Designing a minibinder against a mycobacterial acyl carrier protein

The target was an acyl carrier protein from Mycobacterium, one of a family of small proteins that hold growing acyl chains during lipid synthesis.

Target sequence: MSIRDRVRRYIIEDLKWPDEPSALTDDFSLIEGRVLDSIRVLSLVQFLESEYGIEVRDTEITSQHLDTLARIENYVTTKQAPQGQESG

Starting binder, 93 residues: NNEEEEEEEEEDLREYRRLMRLLIRLLRRRKKAGENNSEQIRELLKEFIDEVAKIIKDPELQIVLKEIKEVVEDEDSTFDDLIEGLEAFLAVQ

Backbone model:
Amino acid sequence: MSIRDRVRRYIIEDLKWPDEPSALTDDFSLIEGRVLDSIRVLSLVQFLESEYGIEVRDTEITSQHLDTLARIENYVTTKQAPQGQESG
Amino acid sequence: NNEEEEEEEEEDLREYRRLMRLLIRLLRRRKKAGENNSEQIRELLKEFIDEVAKIIKDPELQIVLKEIKEVVEDEDSTFDDLIEGLEAFLAVQ
């Protein structure tokens, strides 16, 4: 299961997404869509650390990394990369 | 019914306690890296404490949340002061 698909399922099931699953697209803004607040963003971080074995630093808890499924996937992928990963 | 409402309140409190443990981990990671203060983590804590305070009804926990907020707003507080505040919340049974 892709990172996007797994995180989508987490949002639907654990964060109680209230709408059609198809409305939760890869580019849907989780902050403007009111999916993420101060509590839920921490719940998401805890999930990502547990599920993908990554270490999320507090400075990385930003909309650039977490506001959409696509950004979350890119962030997690970057965090799973071995030391010395370059951009791309 | 009342049993379902009590179970939901207990589940919320268990979640907030887990998230406070996460926040303690974040603070300890910063401290291990040699840092003693961060505007970003203080802002995150402030927002989290404010949201939890809107939901928690227990007056003893409300007192602890107010004390944590005062520590967060004190610019001279250290990561150790913040950790102590969060641990005080966790110590309330």

The site on the target combined a hydrophobic patch, formed by Ile39, Leu42 and Val45, with polar neighbours and an acidic stretch comprising Glu49, Glu55 and Asp58. The binder faced it with its first two helices. The structures and every effect on binding were computed by a prediction model, and none was measured. Each round made substitutions in the binder, starting from the best design so far, and was judged against that design.

Round 1. Arg30Lys changed a residue in the first helix that lay against the target's Asp58 and formed a salt bridge with it. The substitution was expected to hurt binding and was dropped. The lysine found no lasting partner, the binder shifted, and its Glu15 lost a hydrogen bond to the target's Ser43. In this setting, arginine's longer reach may have helped hold the pose.

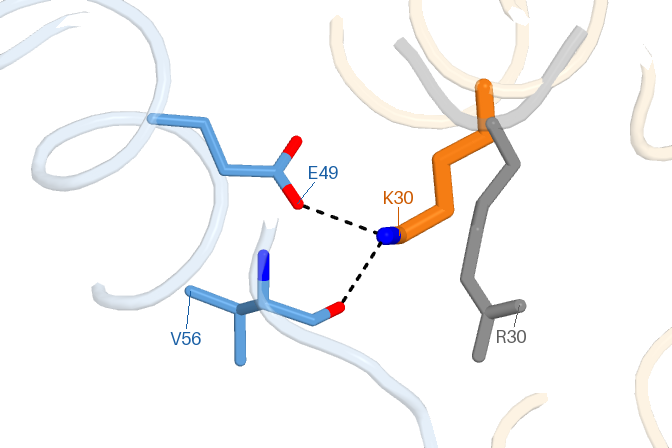
Superimposed view of Arg30Lys near target Glu49 and Val56, with the old side chain gray, the new one orange and target residues blue. The close-ups each come from a single predicted structure, whose polar contacts are dashed; the description keeps to bonds found in a majority of the models.

Round 2. Arg30Lys came with Gln40His and Glu47Ala in the second helix. Arg30 had paired with the target's Asp58, while Gln40 grazed target Asp58, Thr59 and Ile61, and Glu47 grazed target Ser38. Together they were expected to hurt badly. The model could not place the binder reliably, so the starting design stayed.

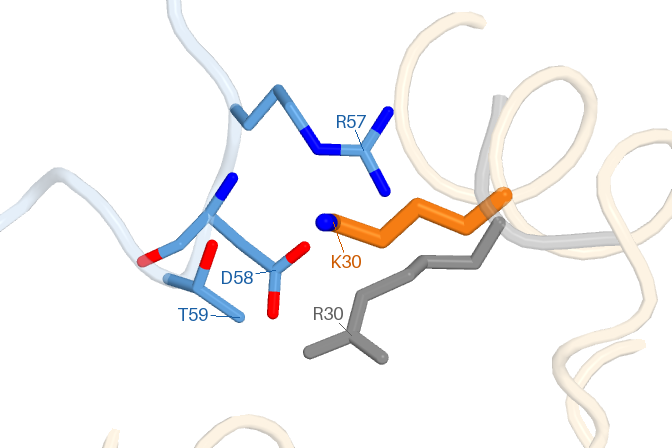
Superimposed view of Arg30Lys with target Arg57, Asp58 and Thr59.

Round 3. Glu51Asp and Ile55Tyr altered the second helix, where Glu51 rested on the target's Ile39 and Ile55 only brushed it. The pair was expected to help, and became the best design so far. Asp51 kept the Ile39 contact and added a hydrogen bond to target Ser38, despite sitting near the like charge of target Asp37. Tyr55 made no consistent contact. The new bond may explain the gain, though neither substitution was tested alone.

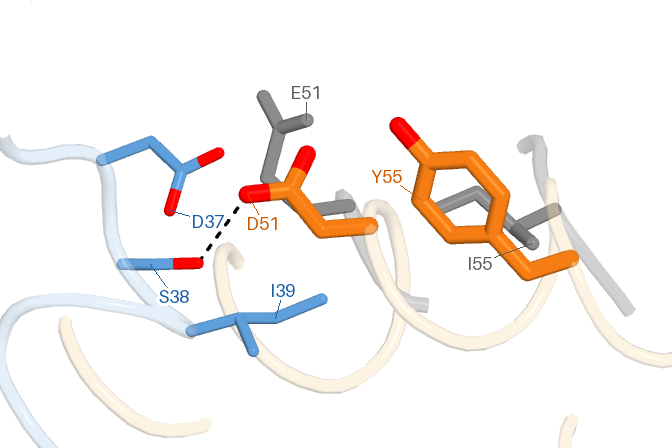
Glu51Asp and Ile55Tyr beside target Asp37, Ser38 and Ile39.

Round 4. Arg18Gly removed a side chain in the first helix that only just reached the target's Gln46. This was expected to hurt, and the arginine stayed. Gly18 did make a backbone hydrogen bond to that glutamine, so the contacts did not explain the loss. Glycine's flexibility tends to destabilize helices, which may have been the cost.

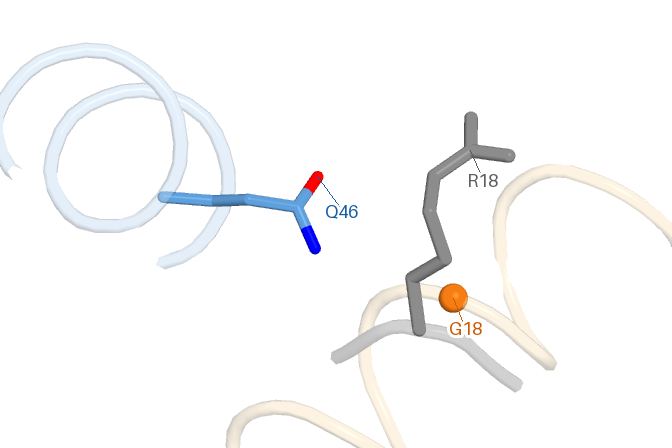
Arg18Gly beside target Gln46.

Round 5. Tyr16Leu, Leu23Phe and Gln40Thr came together. Tyr16 had leaned on the target's Ile39 and Leu23 on its Leu42, while Gln40 skimmed its Thr59. The combination was expected to hurt severely and gave no dependable complex. The hydrophobic patch may need particular shapes as well as nonpolar side chains, but no single substitution could be blamed.

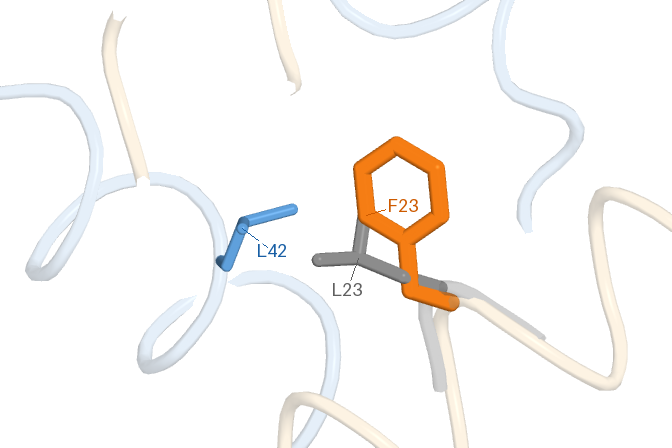
Superimposed view of Leu23Phe with target Leu42.

Round 6. Leu22Ala and Val52Ala shortened a side chain on each helix. Leu22 had covered the target's Leu42 and Val45, and Val52 its Ile39. The pair was expected to hurt greatly, and the binder had no convincing position on the target. Alanine was probably too small to fill the space over the patch.

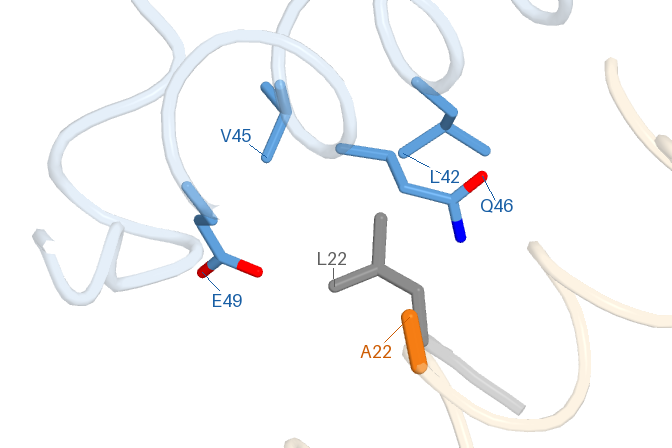
Superimposed view of Leu22Ala with target Leu42, Val45, Gln46 and Glu49.

Round 7. Leu26Met changed a residue in the first helix that sat against the target's Arg57 and Asp58. It was expected to help a great deal and was carried forward. Met26 stayed against Asp58 and reached target Ile61, while the binder's Asp51 gained a hydrogen bond to the backbone of target Ser38. The long, unbranched methionine probably reached nonpolar surface that leucine could not, outweighing the contact that binder Leu22 lost with target Val45.

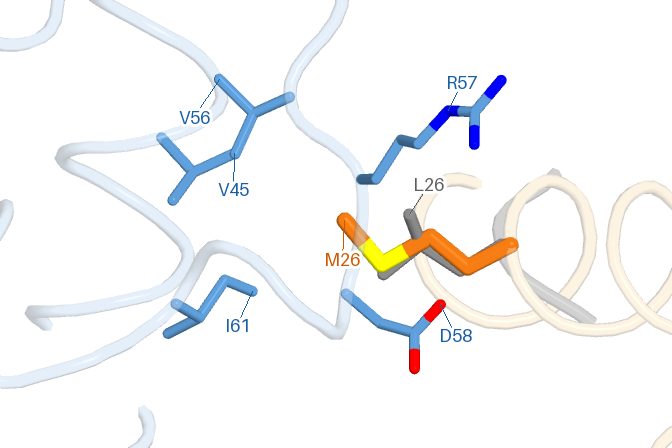
Leu26Met among target Val45, Val56, Arg57, Asp58 and Ile61.

Round 8. Arg25Gln and Arg29Phe replaced arginines in the first helix. Arg25 had formed a salt bridge with the target's Glu49, and Arg29 with its Glu55, while also lying near the positive target Arg57. The changes were expected to hurt heavily, and no trustworthy pose emerged. Removing positive charge opposite the acidic stretch was the likely cause.

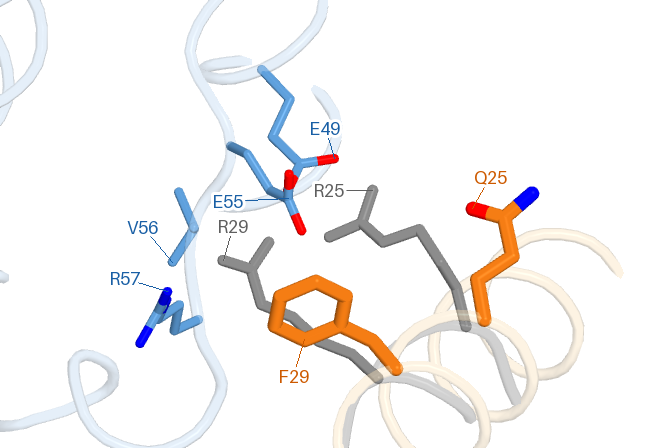
Superimposed view of Arg29Phe and Arg25Gln with target Glu49, Glu55, Val56 and Arg57.

Round 9. Arg30Lys, Gln40His and Glu47Ala returned, now in a binder carrying Asp51, Tyr55 and Met26. Arg30 paired with the target's Asp58, Gln40 grazed its Thr59, and Glu47 made a backbone hydrogen bond to its Ser38. This time the set was expected to help, and all three were kept. Lys30 held the salt bridge, His40 settled against Thr59, and Ala47 retained the backbone bond. Binder Leu22 regained target Val45 and Gln46, and Arg18 made a backbone bond to that glutamine, although Phe48 and Asp51 lost backbone-mediated bonds with target Ser38. The substitutions accepted since round 2 had perhaps steadied the pose enough to accommodate the set.

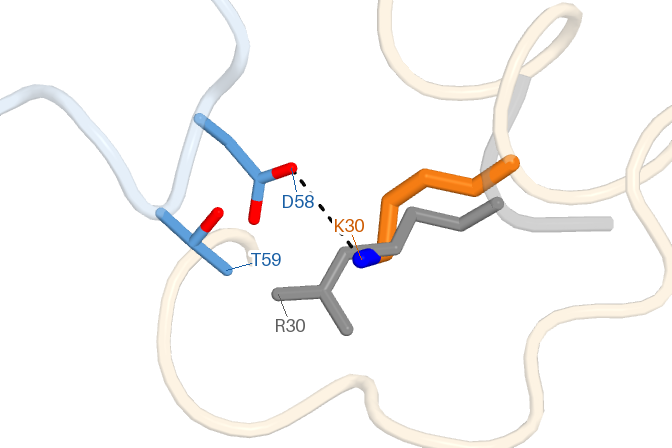
Arg30Lys beside target Asp58 and Thr59.

Round 10. Tyr16Thr, Arg18Glu and Met26Phe all fell in the first helix. Tyr16 had touched the target's Ile39, Arg18 its Gln46, and Met26 its Asp58 and Ile61. They were expected to hurt substantially. Thr16 and Glu18 had no stable partners, Phe26 lay on target Leu42 and Ile61, and the binder moved, breaking the bond from its Glu15 to target Ser43. Lost packing, reversed charge and a rigid ring could each have contributed.

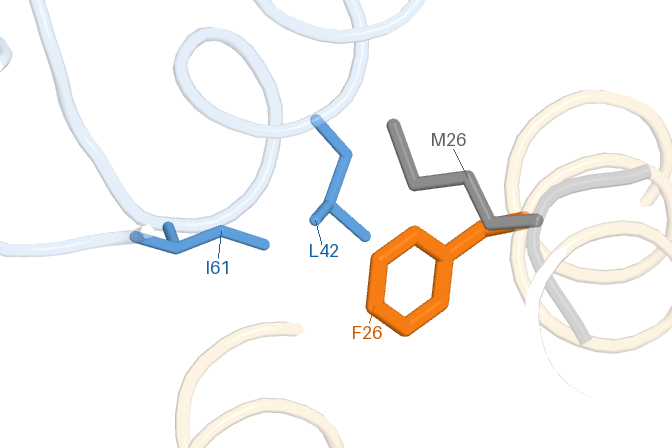
Superimposed view of Met26Phe with target Leu42 and Ile61.

Round 11. Glu15Asp shortened the side chain that hydrogen-bonded to the target's Ser43, and Leu22Ala trimmed the one spanning its Leu42, Val45 and Gln46. The result was expected to hurt sharply, with no reliable placement of the binder. Leu22Ala had also featured in round 6, which suggested that the leucine mattered, though it was never changed alone.

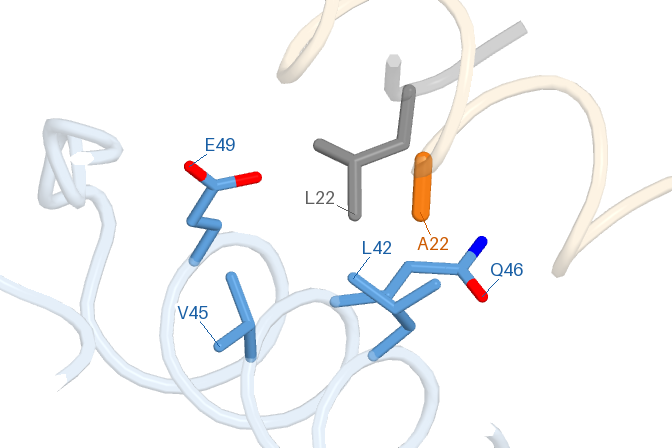
Leu22Ala with target Leu42, Val45, Gln46 and Glu49.

Round 12. Leu19Arg, His40Arg and Tyr55Ala were combined. Leu19 had nestled against the target's Leu42 and Gln46, His40 against its Thr59, and Tyr55 by now against its Ile39. These substitutions were expected to hurt badly, and the model settled on no credible complex. Putting a charge on the hydrophobic patch while removing a ring from its edge was plausibly costly.

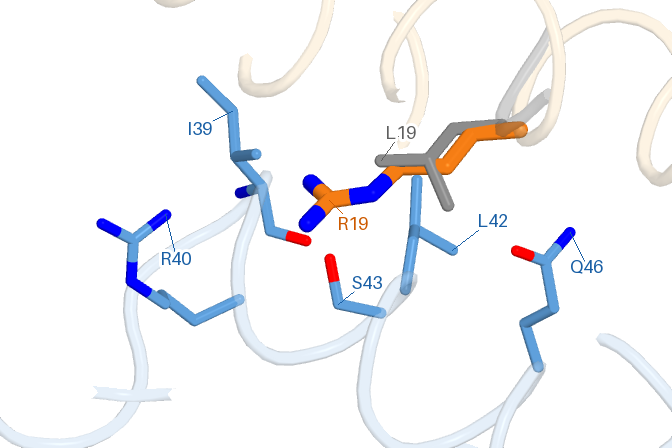
Superimposed view of Leu19Arg with target Ile39, Arg40, Leu42, Ser43 and Gln46.

Round 13. Arg18Phe was tried alone, at the position that made a backbone hydrogen bond to the target's Gln46. It was expected to hurt greatly. Phe18 lay against target Lys16 instead, while binder Leu22 lost target Gln46 and Met26 lost target Ile61. Taken with the glycine result, this suggested that a long, positive, helix-friendly residue suited this edge of an acidic target.

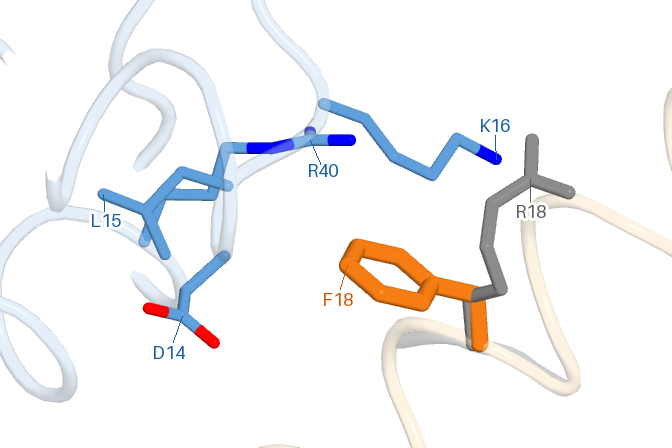
Superimposed view of Arg18Phe with target Asp14, Leu15, Lys16 and Arg40.

Round 14. Ile41Leu and Phe48His altered the second helix. Ile41 had touched the target's Asp58 and made a backbone hydrogen bond to it, and Phe48 had covered its Ile39 and Leu42. The pair was expected to hurt and was set aside. Both new side chains kept those neighbours, but the backbone bond disappeared, as did the one from binder Arg18 to target Gln46. The more polar histidine was probably also a poorer cover for the patch.

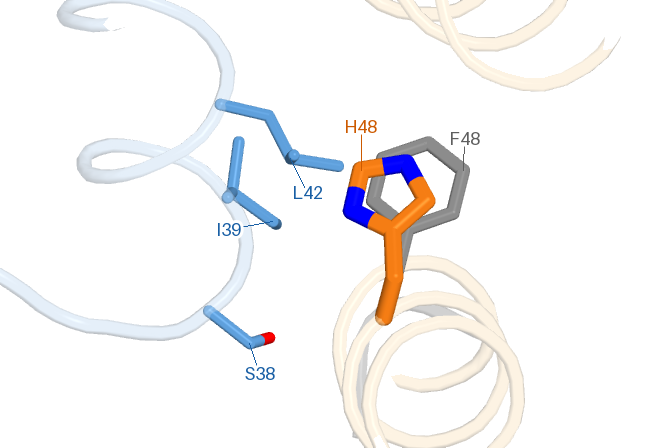
Phe48His beside target Ser38, Ile39 and Leu42.

Round 15. Arg29Trp, Lys30Met and His40Tyr came next. Arg29 had formed salt bridges with the target's Glu49 and Glu55, Lys30 had paired with its Asp58, and His40 had rested on its Thr59. The set was expected to hurt severely and left the binding pose uncertain. Neutralizing these neighbouring positive residues probably left the acidic stretch short of partners.

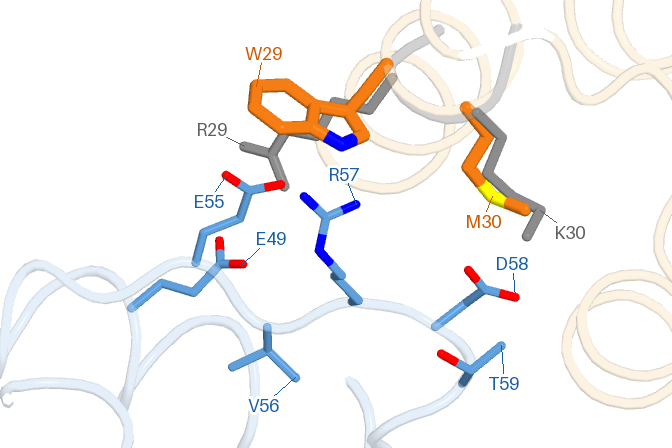
Superimposed view of Arg29Trp and Lys30Met with target Glu49, Glu55 and Asp58.

Round 16. Arg29Lys and Lys30Tyr revisited the residues paired with the target's Glu49, Glu55 and Asp58. They were expected to make little difference, so the best design so far stood. Lys29 kept the salt bridge to Glu55 but not Glu49. Tyr30 lay along target Arg57 and Asp58, hydrogen-bonding to the latter's side chain and backbone. Those bonds may have offset the lost charge pairing and the reduced packing by binder Leu22 and Met26.

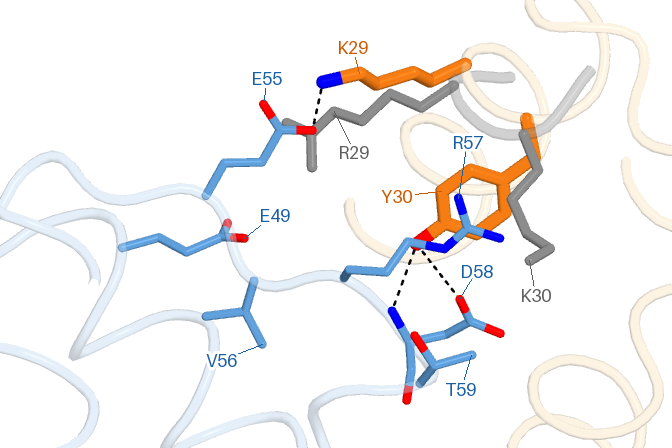
Arg29Lys and Lys30Tyr with target Glu49, Glu55, Arg57 and Asp58.

Round 17. Arg29His replaced the partner of the target's Glu49 and Glu55, and Tyr55Phe took the hydroxyl off the ring touching its Ile39. Together they were expected to hurt heavily, and the binder could not be positioned with confidence. Histidine, shorter and mostly uncharged, was the likelier cause, though the phenylalanine could not be cleared.

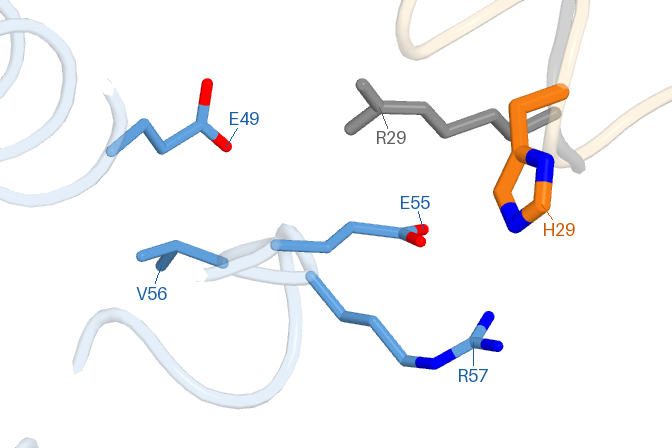
Superimposed view of Arg29His with target Glu49, Glu55, Val56 and Arg57.

Round 18. Glu15Gln, Arg18Thr and Arg29Met each neutralized a residue in the first helix. Glu15 had bonded to the target's Ser43, Arg18 to its Gln46, and Arg29 to its Glu49 and Glu55. The trio was expected to hurt greatly and yielded no dependable pose. Methionine offered length without charge, which fitted a need for a positive residue at position 29 without proving it.

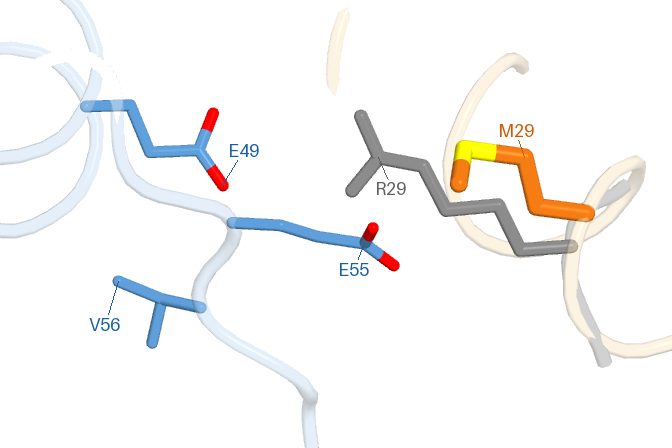
Superimposed view of Arg29Met with target Glu49, Glu55 and Val56.

Round 19. His40Tyr, Ile41Leu and Tyr55Glu changed second-helix residues that touched the target's Thr59, Asp58 and Ile39, respectively. They were expected to hurt substantially. Tyr40 spread over target Asp58, Thr59 and Ile61 and hydrogen-bonded to the Ile61 backbone. However, Leu41 again lacked the backbone bond to Asp58, and Glu55 of the binder found no regular partner. Losing the ring beside target Ile39 and adding negative charge may have outweighed the new contacts.

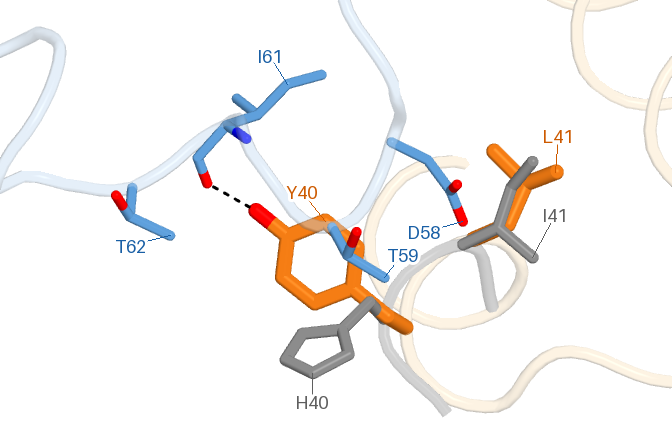
His40Tyr and Ile41Leu with target Asp58, Thr59, Ile61 and Thr62.

The best design overall was the one from round 9, carrying Leu26Met, Arg30Lys, Gln40His, Glu47Ala, Glu51Asp and Ile55Tyr. Its interface was confidently modelled, and it was expected to bind far better than the starting design.

Final sequence: NNEEEEEEEEEDLREYRRLMRLLIRMLRRKKKAGENNSEHIRELLKAFIDDVAKYIKDPELQIVLKEIKEVVEDEDSTFDDLIEGLEAFLAVQ

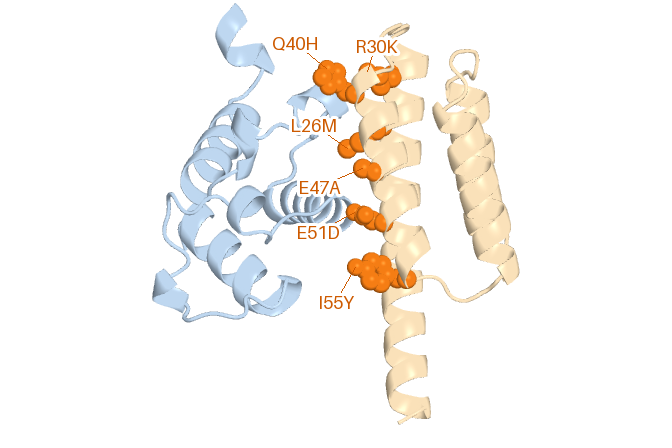
The whole final complex, with the target pale blue, the binder pale orange and side chains that differ from the start as orange spheres.

The predictions favored a well-fitted hydrophobic cover for the target's Ile39, Leu42 and Val45, supplied by the binder's Tyr16, Leu19, Leu22, Leu23, Phe48, Val52 and Tyr55. They also favored a flexible methionine at binder position 26 reaching target Ile61, the clearest gain from a single substitution. Opposite the target's Glu49, Glu55 and Asp58, they favored long positive side chains at binder positions 25, 29 and 30, although tyrosine was tolerated at 30 alongside Lys29. Around the rim, the preferred binder kept Arg18 and used Glu15 and Asp51 to hydrogen-bond to target Ser43 and Ser38, with His40 and Ile41 against target Thr59 and Asp58.

The changes to avoid, on these predictions, were shrinking the hydrophobic cover or making it polar, removing the charge at binder position 29, and placing glycine or phenylalanine at position 18. Much of that evidence came from combined substitutions, and the same combination could be expected to hurt in one binder and help in another.